Reading a minibinder interface one side chain at a time

A phenylalanine sits on a loop of an acyl-CoA thioesterase from Actinomycetota, offering its aromatic ring at one end of a binding site. Beyond it lie a helical stretch rich in aspartate and a strand with exposed backbone.

The target sequence is: MTYSMDIKIRYGEVDRQGVVFNAHYLAYLDDVVDSWLREFEGDFESLGWDLMLKNASLEWHGPAGIGEVLNVQANVSRWGNTSFDISFEVKVGNRLVLTAKIVYVGVRTGTTETLQVPEKIREYLSDGKIS

The starting design, an 84-residue minibinder, is: DGAMPEALREKLSSIYRRFGGADPPLFDRKVAEAVRVLEEGRPADEAEAIAREAVELIESPRGASLARAAVEAYMSFYRRRHGQ

Predicted starting complex, target first:
């Protein structure tokens, strides 16, 4: 399953030339993951499960700036027992801006204790099924 | 460039606002200090250490992990751009 979300670039996210600071892309990508999960389960923390960002790898292919809309496409590219990778492709129209991978670890809500991804969440992110 | 340290401040403040923490004035002071270190051209390692102290004030483990990763990504980019 591929999730898609548009993000409008804001003034606080650009340098003096109107180009997005590269570090802001990490926050954009995490916002997409948060939105994806909450579309299925608006308060997924009530399942006793949450996610922590473990690491990220970002590769920039070109800049984007003020007045442009980022189209972010995301999919799970690897399943582990308590972790999973989400791969991202970011475009403005047909122009590739960034590719990325974020490794998330499932944890017990409010803690850093690792926890398996709930079956409902795993099925949703993999298949797009709504129970 | 000269807007880079302010981007770090805005990102960490946004995360803190979203996830919360115990001592907002101390958080703000730590972030401002880290930004000042960068603006003064001092070693990025000093700024990163201070920024990590601010991250520790984020009570949410999810928020802290996001902020920690953001600091690491930001400092990696900053060092590359400024030869540190």
């Amino acid at each position: 399953m591929t999730y898609s979300m548009d993000i409008k670039i804001r003034y606080g996210e650009v340098d003096r030339q109107g180009v997005v600071f590269n570090a802001h892309y990490l926050a954009y990508l995490d916002d997409v993951v948060d939105s994806w999960l909450r579309e299925f389960e608006g308060d997924f923390e009530s399942l006793g499960w949450d996610l922590m960002l473990k690491n990220a790898s970002l590769e920039w292919h070109g800049p984007a700036g003020i007045g442009e809309v980022l189209n972010v496409q995301a999919n799970v590219s690897r399943w582990g027992n308590t972790s999973f990778d989400i791969s991202f492709e970011v475009k403005v129209g047909n122009r590739l801006v960034l590719t990325a991978k974020i490794v998330y670890v499932g944890v017990r809500t409010g803690t850093t204790e690792t926890l398996q991804v709930p079956e409902k969440i795993r099925e949703y992110l993999s298949d797009g099924k709504i129970s | 460039d000269g807007a880079m340290p302010e981007a770090l401040r805005e990102k960490l403040s946004s995360i803190y606002r979203r996830f919360g923490g115990a001592d907002p004035p101390l958080f703000d002071r730590k972030v401002a200090e880290a930004v000042r270190v960068l603006e003064e051209g001092r070693p990025a390692d000093e700024a990163e250490a201070i920024a990590r102290e601010a991250v520790e004030l984020i009570e949410s483990p999810r928020g802290a992990s996001l902020a920690r990763a953001a600091v690491e990504a930001y400092m990696s980019f900053y060092r590359r751009r400024h030869g540190q």

Every structure and effect described here comes from a computer prediction, and none is measured. The binder meets the target mainly through its first and fourth helices. Each mutant carries one edit to the binder and is compared with the parent sequence, meaning the best design so far.

Q: Would Met4 to Glu hurt the binder's grip on the target?

A: No, predicted binding holds steady. Met4, in the first helix, rests against that loop phenylalanine, the target's Phe21, while glutamate only grazes it. The methionine contact seems dispensable, but with nothing gained, the parent sequence stays.

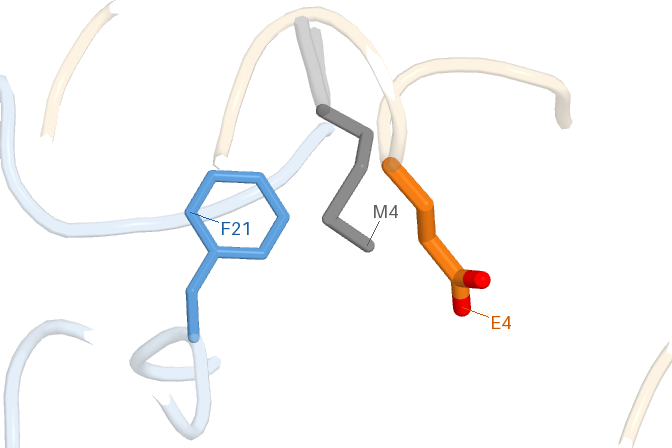
Met4 to Glu beside target Phe21, with the old side chain gray, the new one orange and target residues blue. Each close-up shows one of several predicted models, with close polar atoms joined by dashes; the text goes by what most predictions agree on, which may be fewer bonds.

Q: Is it correct to say that Met4 to Arg outperforms the parent sequence?

A: No, it is predicted to underperform, and Met4 stays. The mutant has no reliable placement on the target, so its contacts cannot be read. Since glutamate is tolerated here, the trouble may be the positive charge, perhaps through repulsion from the target's Arg16.

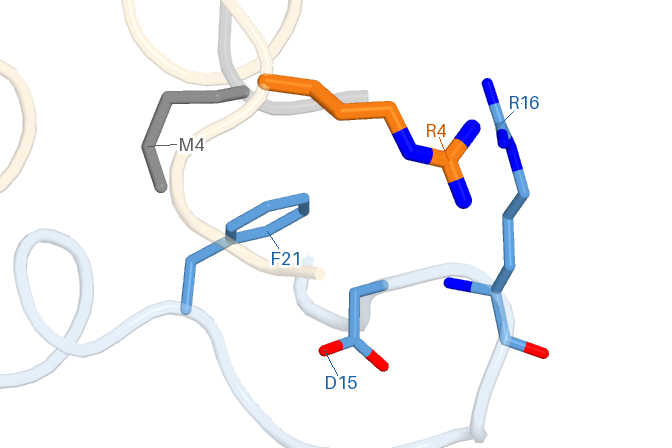
Met4 to Arg, laid onto the parent's pose, with target Asp15, Arg16 and Phe21.

Q: Does Phe77 to Pro weaken or strengthen binding?

A: It weakens predicted binding and is dropped. Phe77, in the fourth helix, lies against the target's Asn22, and with proline the binding arrangement becomes uncertain. Proline both removes the ring and tends to disrupt helices, and either could be responsible.

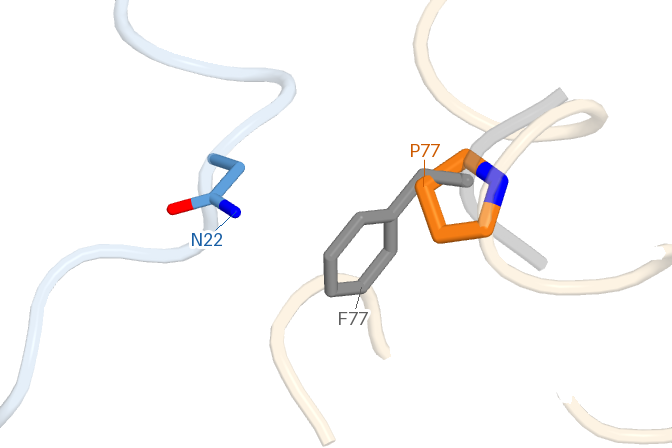
Phe77 to Pro, laid onto the parent's pose, with target Asn22.

Q: I'm deciding whether to order the Lys11 to Ile mutant. Does it bind better or worse than the parent sequence?

A: Far better, by prediction. In the first helix, Lys11 leans on the target's His24 and Ala27, whereas isoleucine settles against Ala23 and His24. A compact nonpolar side chain probably suits this patch because it can cover it without burying a charge. Elsewhere, binder Leu66 gains contact with target Leu26, though a few other contacts lapse. This mutant becomes the parent sequence.

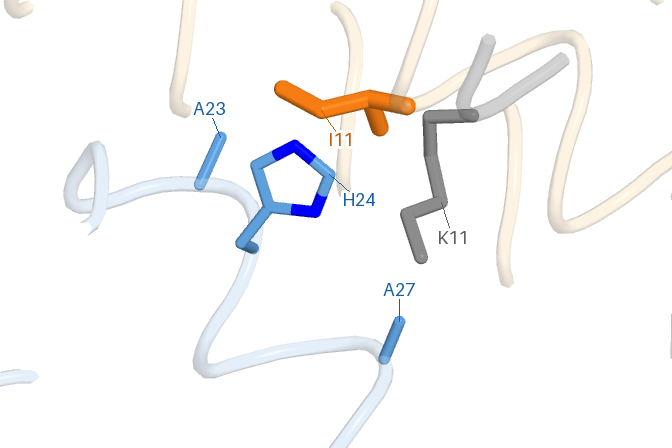
Lys11 to Ile with target Ala23, His24 and Ala27.

Q: Would Arg62 to Asn loosen the binder's hold?

A: Yes, predicted binding is far weaker, so Arg62 stays. From the fourth helix, it forms salt bridges with the target's Asp30 and Asp34 and nestles against Asp34 and Leu51. Asparagine instead hydrogen bonds to target Asp50 and the Leu51 backbone, and the binder loses some packing on target Phe21, Met52 and Leu53. A short, neutral side chain apparently cannot replace arginine's reach and charge.

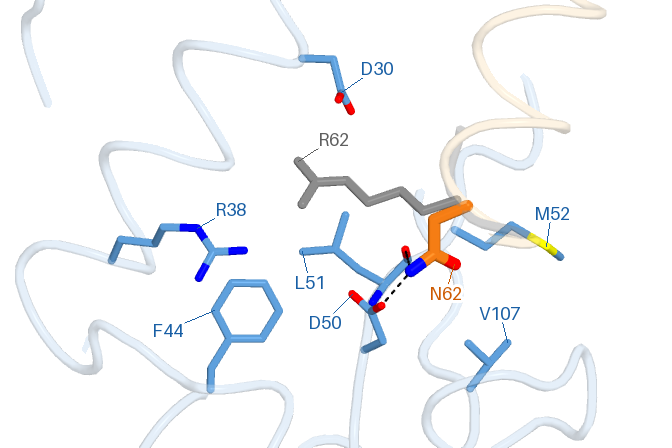
Arg62 to Asn with target residues including Asp30, Arg38, Asp50 and Leu51.

Q: Is it fair to say that Glu10 to Trp outperforms the parent sequence?

A: No, it underperforms in the prediction and is set aside. Both side chains touch the target's Gly12 from the first helix, so the big ring finds no new partner. Meanwhile, binder Pro61, Ser65 and Leu66 lose their packing on target Met52, Leu53 and Leu26, respectively. The added bulk may shift how the fourth helix sits.

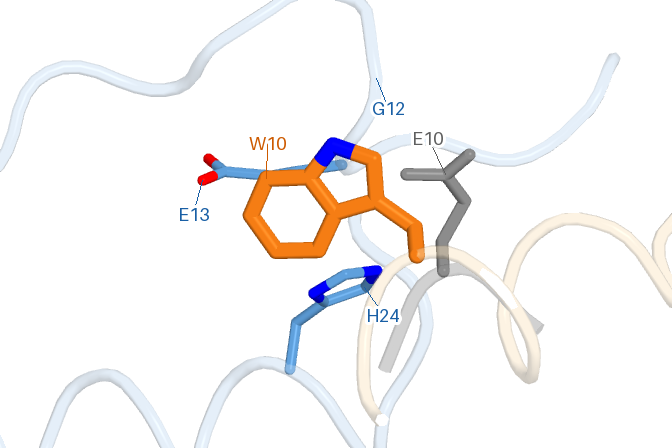
Glu10 to Trp with target Gly12, Glu13 and His24.

Q: Does Arg62 to Leu weaken or strengthen binding?

A: It greatly weakens predicted binding, and Arg62 stays again. No trustworthy bound structure emerges. Leucine is nonpolar and cannot form arginine's salt bridges to target Asp30 and Asp34. Together with the asparagine result, this suggests that the position needs a long, positively charged side chain.

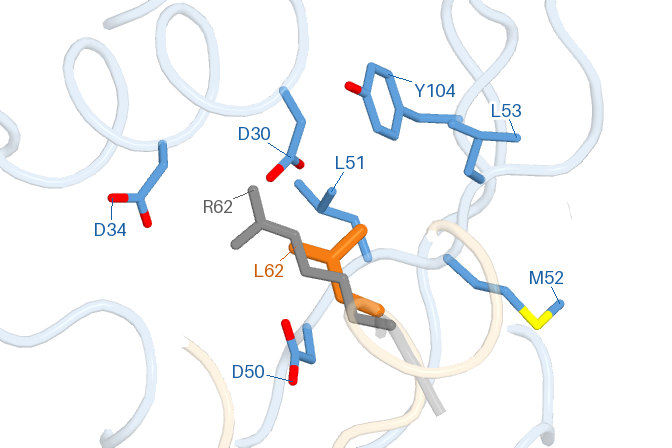
Arg62 to Leu with target residues including Asp30, Asp34, Asp50 and Leu51.

Q: Suppose I order Ala69 to Leu. Should it bind better or worse than the parent sequence?

A: Better, as computed binding improves. Ala69, in the fourth helix, touches Leu53 on the target's strand. Leucine keeps that contact and reaches target Asn55. Binder Leu66 also joins in against Leu53, and binder Arg62 gains a salt bridge to target Asp50. Fuller coverage of the strand is a likely explanation, and the edit is carried forward.

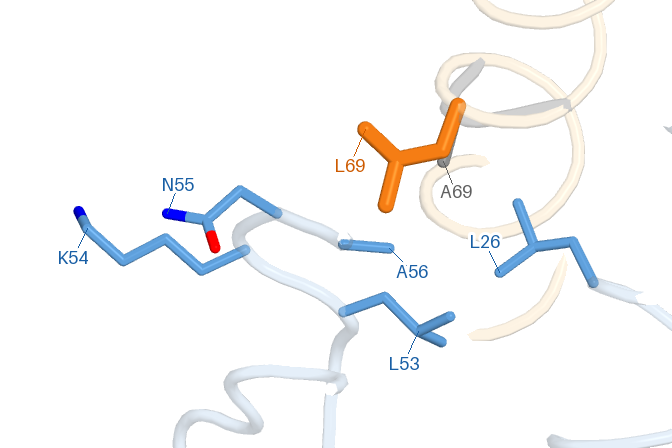
Ala69 to Leu with target Leu26, Leu53, Lys54, Asn55 and Ala56.

Q: Would Ala7 to Ser hurt the binder's grip?

A: No, binding is expected to hold steady. Both small side chains sit against the target's Phe21 from the first helix, and the added hydroxyl changes no contacts. The parent sequence keeps alanine.

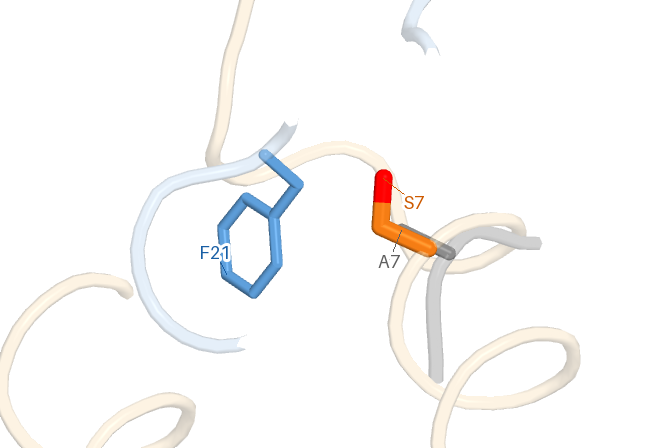
Ala7 to Ser with target Phe21.

Q: Is it correct that Ala70 to Thr outperforms the parent sequence?

A: No, predicted performance is on par. Either residue at this fourth-helix position only brushes the target's Ala23 and Leu26. Threonine seems to fit without adding useful packing, and it is not kept.

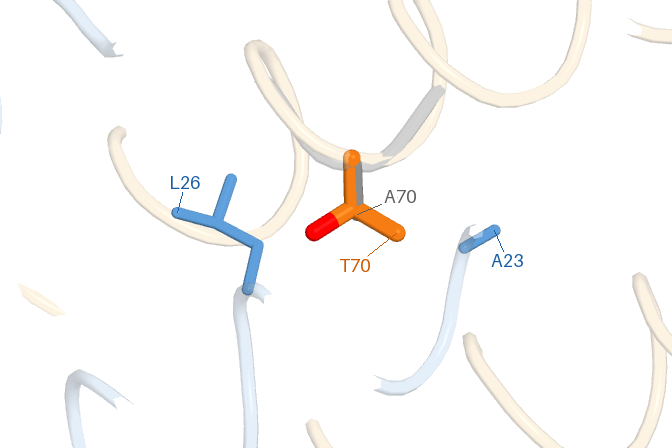
Ala70 to Thr with target Ala23 and Leu26.

Q: Does Arg68 to Thr weaken or strengthen binding?

A: Neither, as modelled binding is steady. Arg68, in the fourth helix, hydrogen bonds to the backbone of target Leu53, while threonine makes no lasting contact. That bond may be worth little because water can take its place. The parent sequence is unchanged.

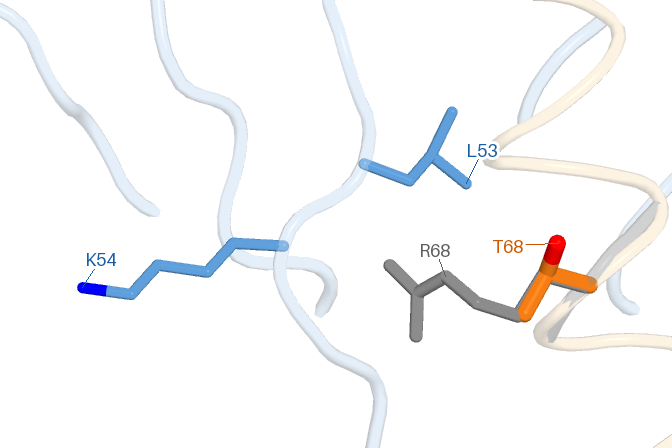
Arg68 to Thr with target Leu53 and Lys54.

Q: I'm considering ordering Arg18 to Gln. Does it bind better or worse than the parent sequence?

A: Neither, the prediction is about the same, and Arg18 stays. From the first helix, it forms salt bridges with the target's Asp30, Asp31 and Asp34, whereas glutamine scarcely reaches Asp31. The contacts do not explain why this costs so little. Possibly binder Arg62 already supplies the charge pairing that matters.

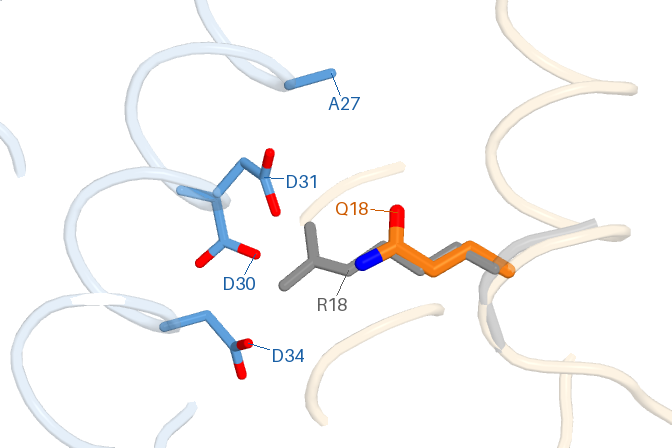
Arg18 to Gln with target Ala27, Asp30, Asp31 and Asp34.

Q: Would Ala73 to Leu hurt the binder's grip?

A: No, it is predicted to improve it. Ala73, in the fourth helix, only skims the target's Ala23. Leucine presses against it and extends to Trp60 on a target strand, with no contact changes elsewhere. It probably fills a nonpolar gap that alanine leaves open. The edit joins the parent sequence.

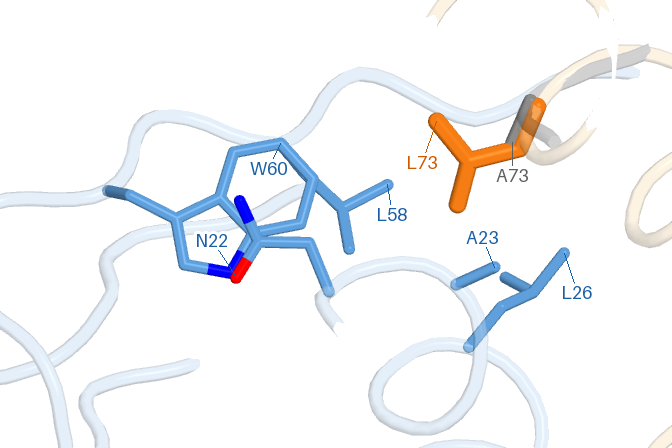
Ala73 to Leu with target Asn22, Ala23, Leu26, Leu58 and Trp60.

Q: Is it accurate to say that Asp1 to Gln outperforms the parent sequence?

A: No, the two are predicted to be on par, so Asp1 remains. It sits in the binder's opening loop and forms a salt bridge with target Arg16, while glutamine finds no stable partner. An ion pair at a presumably mobile chain end may contribute little.

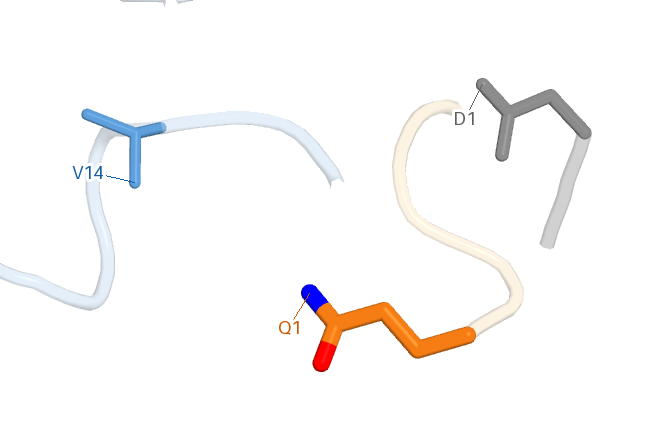
Asp1 to Gln, with the earlier binder laid onto the new pose, near target Val14.

Q: Does His82 to Phe weaken or strengthen binding?

A: Neither, predicted binding is steady, and the edit is left behind. At this far end of the fourth helix, neither side chain stays in touch with the target. The salt bridge from binder Asp1 to target Arg16 disappears, again without evident cost.

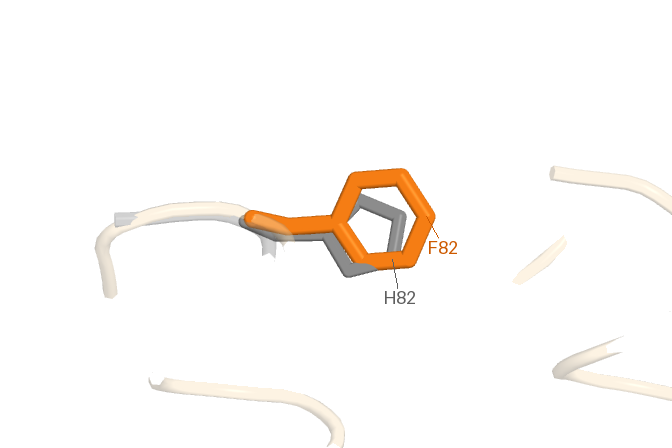
His82 to Phe, with no target residue close enough to be drawn.

Q: If I order Leu66 to Tyr, should it bind better or worse than the parent sequence?

A: Worse, as predicted binding drops, so Leu66 stays. From the fourth helix, leucine fits against the target's Leu26, Asp30 and Leu53. Tyrosine keeps these and adds Ala27, but binder Arg62 loses its packing on target Asp34 and gains a salt bridge to target Glu45. The larger ring may crowd this important neighbor out of position.

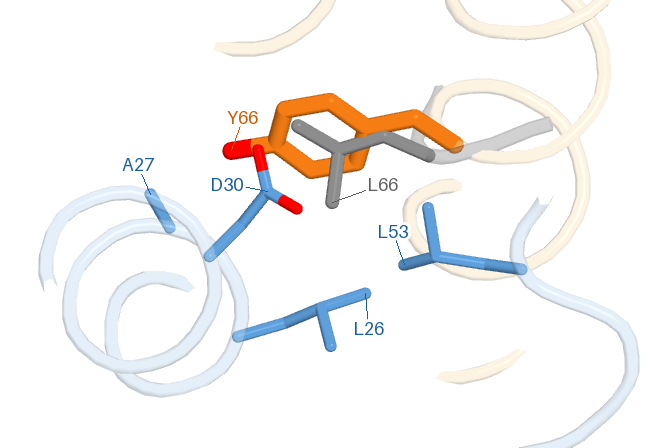
Leu66 to Tyr with target Leu26, Ala27, Asp30 and Leu53.

The best design overall combines Lys11 to Ile, Ala69 to Leu and Ala73 to Leu. It is predicted to bind far better than the start, with a confidently modelled interface.

Its sequence is: DGAMPEALREILSSIYRRFGGADPPLFDRKVAEAVRVLEEGRPADEAEAIAREAVELIESPRGASLARLAVELYMSFYRRRHGQ

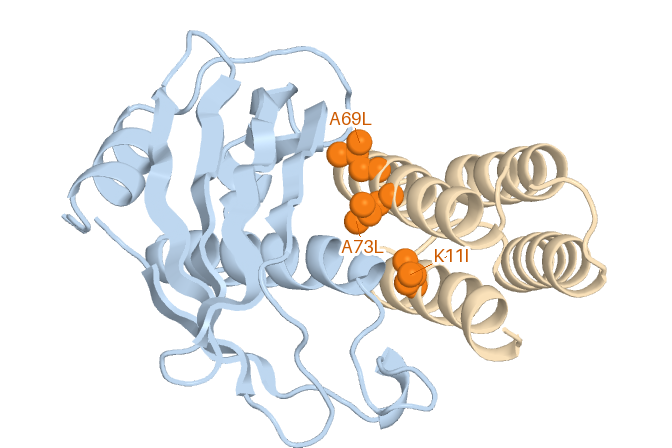
The whole final complex, with the target pale blue, the binder pale orange and the side chains that differ from the start as orange spheres.

For this target, the predictions favor aliphatic packing together with a well-placed positive charge. On the binder, that means isoleucine at position 11 against target Ala23 and His24, leucine at 69 along target Leu53 and Asn55, and leucine at 73 between target Ala23 and Trp60. They also favor keeping binder Arg62 paired with target Asp30 and Asp34, with the binder's Leu66 beside it.

Other contacts look more negotiable. The polar links made by binder Asp1, Arg18 and Arg68 can each be given up singly at little predicted cost, and the residues facing target Phe21 tolerate some change. What the predictions advise against in the binder is a shorter, neutral side chain at 62, tryptophan at 10, tyrosine at 66, arginine at 4 and proline in place of Phe77.